# A nanobody against an LprI-like domain

A lone tyrosine stands out on this site, the only aromatic side chain among aliphatic, polar and charged neighbours. It belongs to the target, a bacterial lysozyme inhibitor LprI-like N-terminal domain-containing protein.

Target sequence: MKCYPALLLLLATTAAQAGDDCNEPTTQAAMNICAMQDYARADAALNAAYKKLVSTLDKAQLGRLKTAQRAWIGFRDAQCDYEAGAYEGGSIAPLIHSGCLSTLTEQRTKALTALLDMP

Starting nanobody: QVQLVESGGGLVQPRGSLRLSCAASGFVGEIRIISWYRQAPGKEREMVSTIVIKYGATNYSDSVKGRFTISRDNAKNTVYLHMNSLKPEDTAVYYCNARALFGNPWGQGTQVTVSS

Co-folded model of the target and the binder:
């Protein structure tokens, strides 16, 4: 009586540790996960800068900022889809996509932070 | 600003080898991606190989996979394209391109000619 459990369930061992190993990822899959985590951190910094800027605005300016932010989100998503699309079907495409998102998000955070420095 | 200068092109016999260099200057710390493209007479410019600076991931077109290798010399701000087993259809002007924070500059190109 031999049980044949799906040993394939154990093949994901390195994926569980990708966040802890992002100093030197060695597989494309690990690099893709690490780039997603890089973007998650950039997004959190953007949200913090946005929330702080929002707290300084009256209702009319808040409405204008929301409109601007929605337009920027649309631009970010479209631009990064375009950039990653050059690598469609390849395992590198998620890395390119996450890197694009991180770069644009960091740029937007700097722009919003500069508005906080204005009198 | 980032500036790119290609070098290393020339005339080579079939099955020969050649190494192209793409030297970057200016705000090189802002470069995220370096790619090699090529353009043969009468054809559209096509991607050959890419290196993502973060994590060092590489990609190759099917036509060069297994024959060409892209690499980076961190100390020299230079990306190389090592071309082996060259064929007449590899004849083209080769360009490097960067994706950087302040633009996507192109080099001026370097001619590679593989004689039959």
């Amino acid at each position: 009586m031999k049980c044949y459990p799906a040993l394939l369930l154990l093949l994901a061992t390195t994926a569980a540790q990708a966040g802890d190993d992002c100093n030197e990822p060695t597989t494309q899959a690990a690099m893709n996960i690490c780039a997603m985590q890089d973007y998650a951190r950039a997004d959190a910094a953007l949200n913090a800068a946005y929330k702080k800027l929002v707290s300084t605005l009256d209702k009319a300016q808040l409405g204008r900022l929301k409109t601007a932010q929605r337009a920027w989100i649309g631009f970010r998503d479209a631009q990064c889809d375009y950039e990653a699309g050059a690598y469609e079907g390849g395992s590198i495409a998620p890395l390119i996509h996450s890197g694009c998102l991180s770069t644009l998000t960091e740029q937007r955070t700097k722009a919003l932070t500069a508005l906080l420095d204005m009198p | 600003q980032v500036q790119l200068v290609e070098s290393g092109g020339g005339l080579v016999q079939p099955r020969g080898s050649l190494r192209l260099s793409c030297a970057a200057s200016g705000f090189v710390g802002e470069i995220r991606i370096i790619s090699w493209y090529r353009q043969a007479p009468g054809k559209e410019r096509e991607m050959v190989s890419t290196i993502v600076i973060k994590y060092g991931a590489t990609n190759y077109s099917d036509s060069v996979k297994g024959r060409f290798t892209i690499s980076r010399d961190n100390a020299k701000n230079t990306v190389y394209l090592h071309m082996n087993s060259l064929k007449p259809e590899d004849t083209a002007v080769y360009y490097c391109n960067a994706r950087a924070l302040f633009g996507n500059p192109w080099g001026q190109g370097t001619q590679v000619t593989v004689s039959s």

Every structure and binding effect described here is computed, not measured. Numbering is sequential along each chain. Residues belong to the binder unless marked as the target's, and each step alters the incumbent, the best design so far.

## CDR2 and its neighbouring loops

Step 1 puts glutamate in place of Lys54, which forms a salt bridge from CDR2 to target Asp38. Does the variant gain or lose affinity?

Prediction: Neither, and the incumbent stays. Glu54 leaves a like charge near target Asp38, so the bridge seems to contribute little.

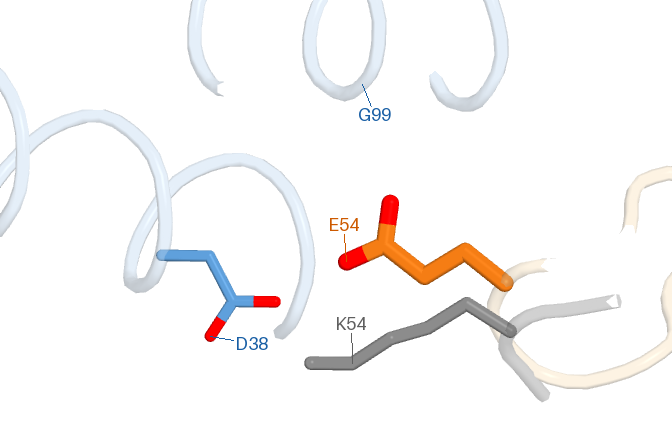
Glutamate (orange) in place of Lys54 (gray), with target Asp38 and Gly99 in blue. Only one of the repeated predictions is pictured each time, with dashes for its possible hydrogen bonds; the discussion ignores those that don't recur across predictions.

Step 2 puts leucine in place of Val52 in CDR2 and valine in place of Leu101 in CDR3. The originals touch target Leu95 and Gln107, respectively. How does binding strength respond?

Prediction: It falls sharply. The variant cannot be placed reliably on the target, and neither substitution can be blamed alone.

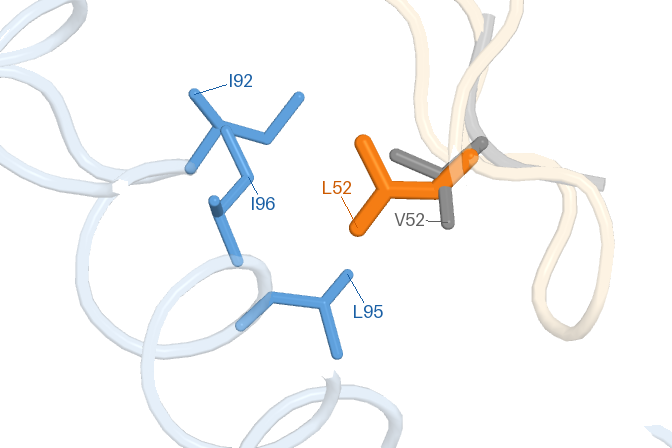
Leucine in place of Val52, with target Ile92, Leu95 and Ile96.

Step 3 puts valine in place of Ile34 in CDR1 and phenylalanine in place of Asn104 in CDR3. Neither original touches the target steadily. What does this do to binding?

Prediction: It strengthens binding, and both substitutions carry forward. The new residues also lack steady contacts, leaving the gain unexplained.

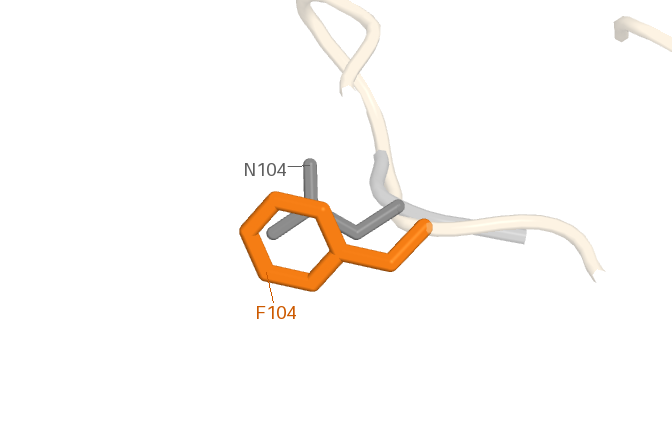
Phenylalanine in place of Asn104, with no target residue near enough to draw.

Step 4 puts threonine in place of Val28, a CDR1 residue without a steady target partner. Does binding survive intact?

Prediction: Yes, about unchanged, and the incumbent stays. Thr28 finds no partner either, while Val52 loses touch with target Ile92.

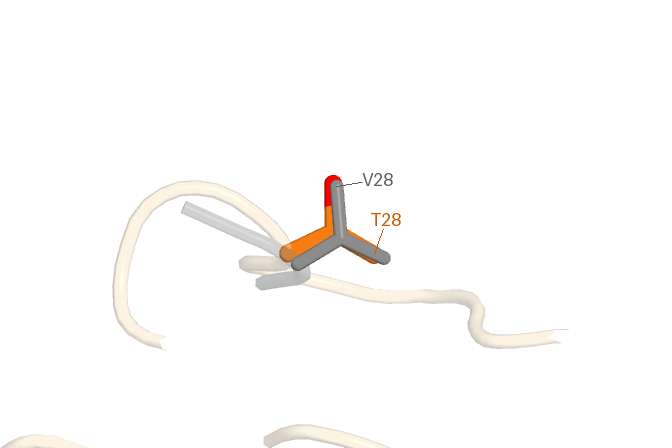
Threonine in place of Val28, with no target residue near enough to draw.

## The patch around target Met31, and CDR3

Step 5 puts alanine in place of Ile33 in CDR1 and isoleucine in place of Tyr55 in CDR2. Ile33 touches target Ile96. Tyr55 covers a largely hydrophobic target patch of Pro25, Met31, Cys34, Ala35 and Leu95, and hydrogen-bonds to target Asp38. Is binding tighter or looser?

Prediction: Much looser. No dependable bound arrangement emerges, and lost packing at either position could be responsible.

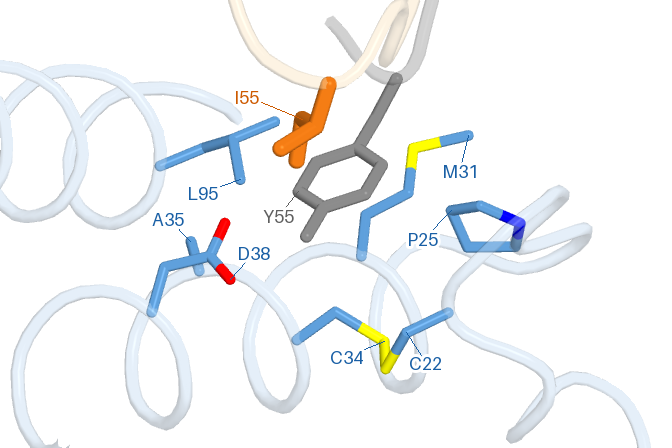
Isoleucine in place of Tyr55, with target Pro25, Met31, Asp38 and their neighbours.

Step 6 puts valine in place of Thr50 and leucine in place of Tyr55. In CDR2, Thr50 touches and hydrogen-bonds to target Tyr87, while Tyr55 covers the patch. How does complex formation fare?

Prediction: It is strongly disfavoured, with no reliable placement. Valine lacks threonine's hydroxyl and leucine lacks tyrosine's ring, but this step cannot separate their effects.

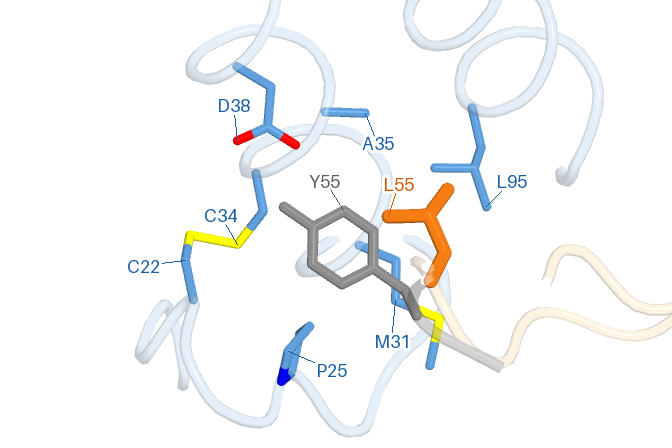
Leucine in place of Tyr55, laid onto the earlier design's pose, with target Pro25, Met31, Asp38 and their neighbours.

Step 7 puts tyrosine in place of Phe102, a CDR3 residue with no steady target contact. Is affinity gained or lost?

Prediction: Neither, and Phe102 stays. Tyr102 makes no lasting contact, so its hydroxyl probably has little to work with. Val52 again parts from target Ile92.

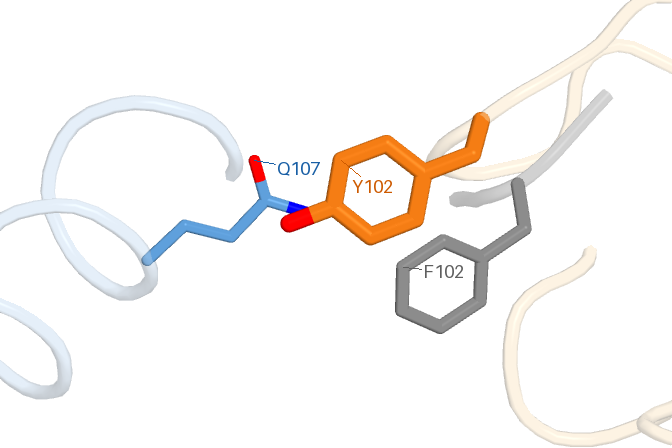
Tyrosine in place of Phe102, with target Gln107.

Step 8 puts only leucine in place of Tyr55, which spans the patch and reaches target Asp38. What is the impact on binding strength?

Prediction: It drops sharply, and the binding position becomes uncertain. This substitution alone suffices for a loss like that in step 6. Hydrophobicity seems insufficient here, perhaps because a branched chain cannot cover the patch as a broad, flat ring does.

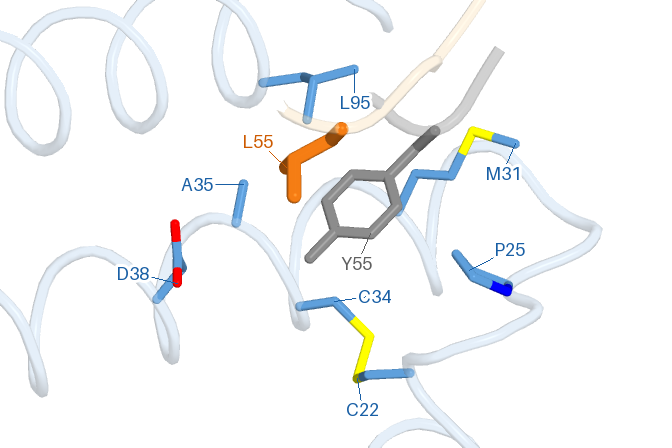
Leucine in place of Tyr55, with target Met31, Cys34, Leu95 and their neighbours.

Step 9 puts phenylalanine in place of Tyr55, on the patch, and leucine in place of Asn59, a CDR2 residue against target Ile92. Does binding survive intact?

Prediction: No, it weakens. Phe55 still covers the patch but cannot hydrogen-bond to target Asp38. Leu59 leans on target Tyr87, which loses its hydrogen bond with Thr50. Either substitution could carry the cost.

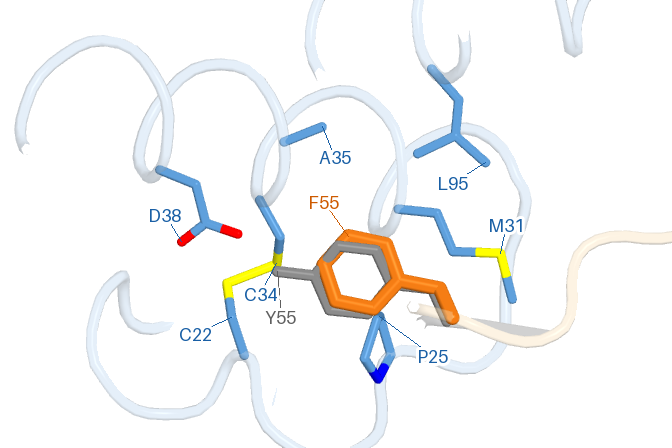
Phenylalanine in place of Tyr55, with target Pro25, Met31, Asp38 and their neighbours.

## Around target Leu95 and Tyr87

Step 10 puts isoleucine in place of Val52, which nestles against target Ile92, Leu95 and Ile96. Tighter or looser?

Prediction: Looser. Target Ile96 loses contact with both position 52 and Ile33. Packing also lapses between Thr50 and target Tyr87, and between Arg32 and target Thr103, while Lys54 nears the like-charged target Arg41. Arg32 gains a salt bridge to target Glu106 and Tyr55 a hydrogen bond to the backbone of target Cys34, apparently without compensating. The extra bulk probably shifts a snug fit.

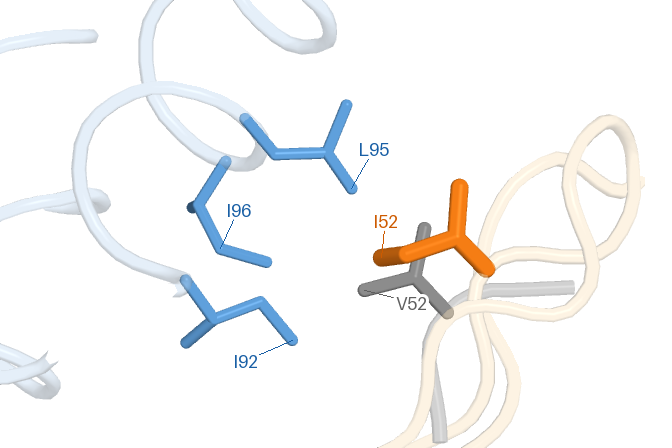
Isoleucine in place of Val52, with target Ile92, Leu95 and Ile96.

Step 11 puts lysine in place of Ser35, a CDR1 residue that grazes target Tyr87. What happens to complex formation?

Prediction: It is strongly favoured, and Lys35 joins the incumbent. The lysine itself still only brushes target Tyr87. Elsewhere, Arg32 bridges to target Glu106, Leu101 rests against that glutamate, and Arg99 replaces Arg32 against target Thr103. Ile33 and Val52 release target Ile96 and Ile92, respectively. The benefit seems indirect, with added positive charge perhaps suiting the site's acidic residues or resettling the loops.

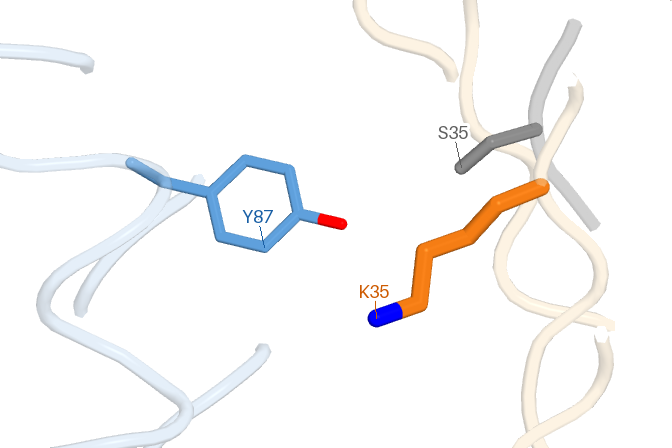
Lysine in place of Ser35, with target Tyr87.

## The three loops against the target's helices

Step 12 again puts tyrosine in place of Phe102, which now lies against target Gln107. Does this variant gain or lose affinity?

Prediction: It gains affinity and becomes the incumbent. Tyr102 keeps the same partner, so contacts do not explain the gain. The contrast with step 7 suggests that its value depends on Lys35.

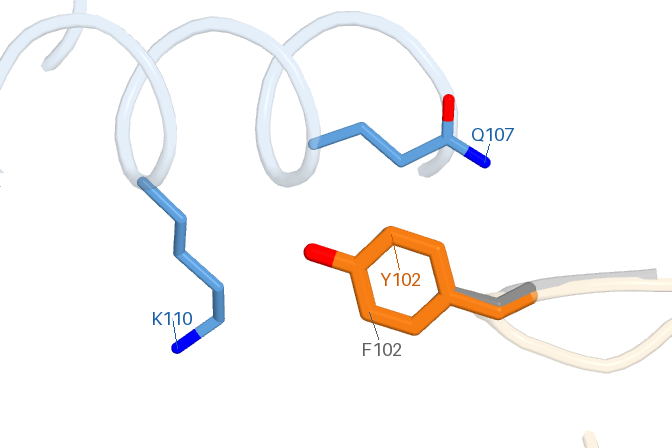
Tyrosine in place of Phe102, with target Gln107 and Lys110.

Step 13 puts glutamine in place of Ala100, a CDR3 residue that skims target Thr103. How is binding strength affected?

Prediction: It decreases greatly. Gln100 finds no steady partner, Arg32 loses its bridge to target Glu106 and takes over from Arg99 at target Thr103, and framework Met47 leaves target Tyr87, although Lys35 now hydrogen-bonds to that tyrosine. The longer side chain may distort CDR3.

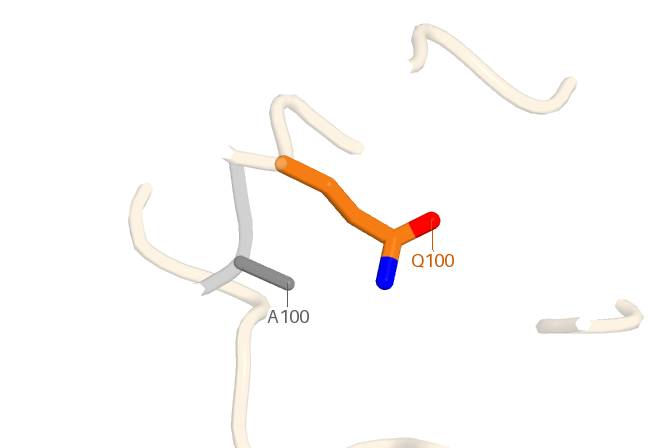
Glutamine in place of Ala100, with no target residue near enough to draw.

Step 14 puts tryptophan in place of Tyr55, which covers the hydrophobic patch and bonds to target Asp38. What does this do to binding?

Prediction: Nothing notable, and Tyr55 stays. Trp55 covers the same patch without the hydrogen bond, suggesting that aromatic packing matters more than the hydroxyl.

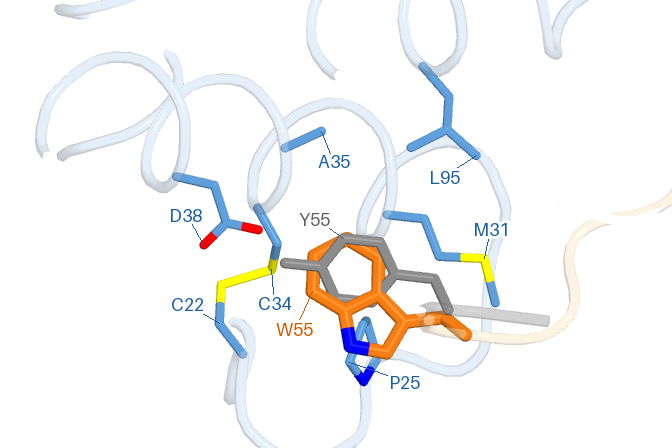
Tryptophan in place of Tyr55, with target Pro25, Met31, Asp38 and their neighbours.

Step 15 restores isoleucine in place of Val34, which has no steady target partner. Does binding survive intact?

Prediction: Yes, about unchanged, and Val34 stays. Ile34 makes no steady contact either. This hints that Phe104 supplies the gain in step 3, although the surrounding design now differs.

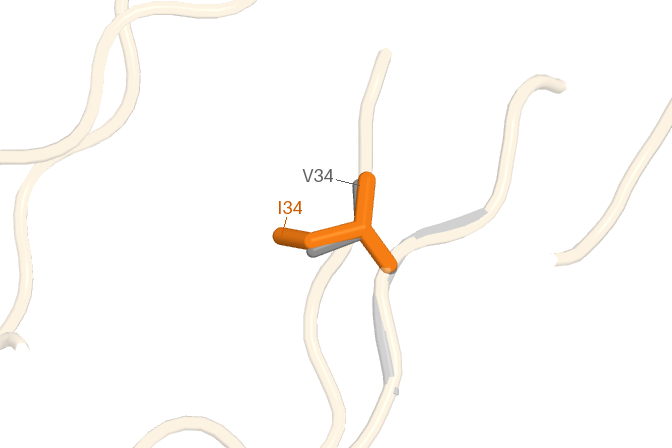
Isoleucine in place of Val34, with no target residue near enough to draw.

Step 16 puts tyrosine in place of Leu101 and glutamine in place of Tyr102. Leu101 lies across target Glu106, Gln107 and Lys110, and its backbone hydrogen-bonds to that glutamine, which Tyr102 also touches. Tighter or looser?

Prediction: Much looser. Tyr101 adds hydrogen bonding to the target's backbone but loses target Lys110. Gln102 only grazes target Gln107, and Arg99 leaves target Thr103. The new bonding seems not to repay the lost packing, though neither substitution is isolated.

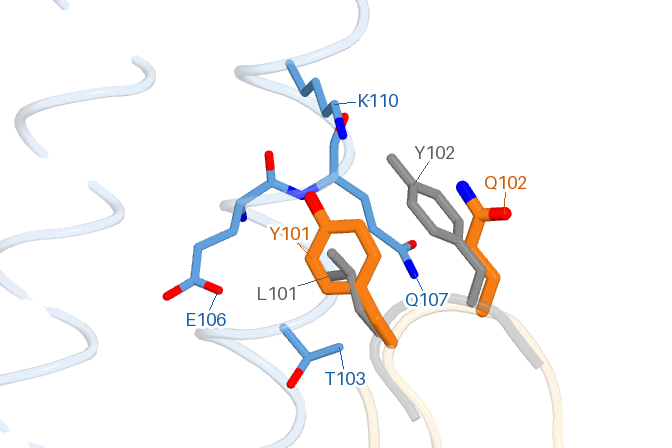
Tyrosine in place of Leu101 and glutamine in place of Tyr102, with target Thr103, Glu106, Gln107 and Lys110.

Step 17 puts serine in place of Leu101, which rests on target Glu106, Gln107 and Lys110. How does complex formation respond?

Prediction: It is strongly disfavoured. Ser101 keeps the backbone hydrogen bond but none of the packing, and target Thr103 trades contact with Arg99 for a hydrogen bond to Arg32. Leucine probably works by covering the nonpolar stems of those long target side chains, which serine cannot do.

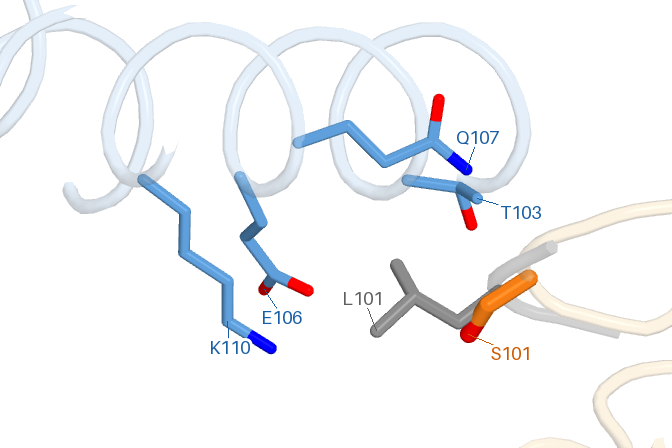
Serine in place of Leu101, with target Thr103, Glu106, Gln107 and Lys110.

## The whole interface

The best design comes from step 12 and carries Val34, Lys35, Tyr102 and Phe104. It is predicted to bind far better than the start, with a confidently modelled interface in which Phe104 touches target Glu83.

Final sequence: QVQLVESGGGLVQPRGSLRLSCAASGFVGEIRIVKWYRQAPGKEREMVSTIVIKYGATNYSDSVKGRFTISRDNAKNTVYLHMNSLKPEDTAVYYCNARALYGFPWGQGTQVTVSS

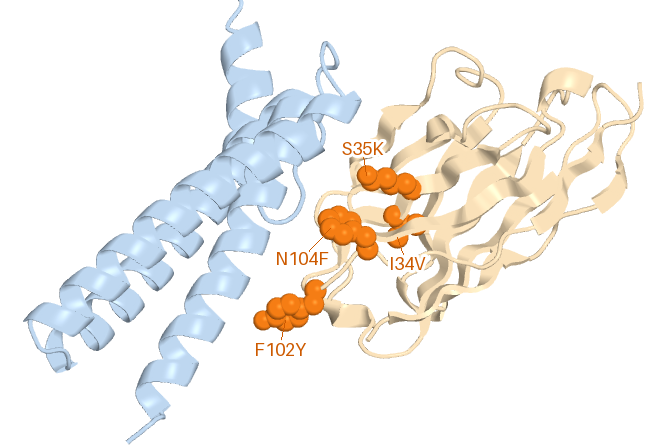
The final complex, with the target pale blue, the binder pale orange and side chains that differ from the start as orange spheres.

In CDR2, the predictions favour tyrosine or tryptophan at position 55 over the hydrophobic patch, and compact Val52 against target Leu95. Met47, Thr50 and Asn59 surround target Tyr87, though none is tested alone. In CDR3, they favour small Ala100, hydrophobic Leu101 across the target helix, Tyr102 beside it and probably Phe104. They also favour Lys35, alongside Arg32 and Arg99 bridging to target Glu106 and Glu83, whereas the charge at position 54 appears dispensable. They argue against an aliphatic side chain at 55, extra bulk at 52 or 100, and a small polar residue at 101.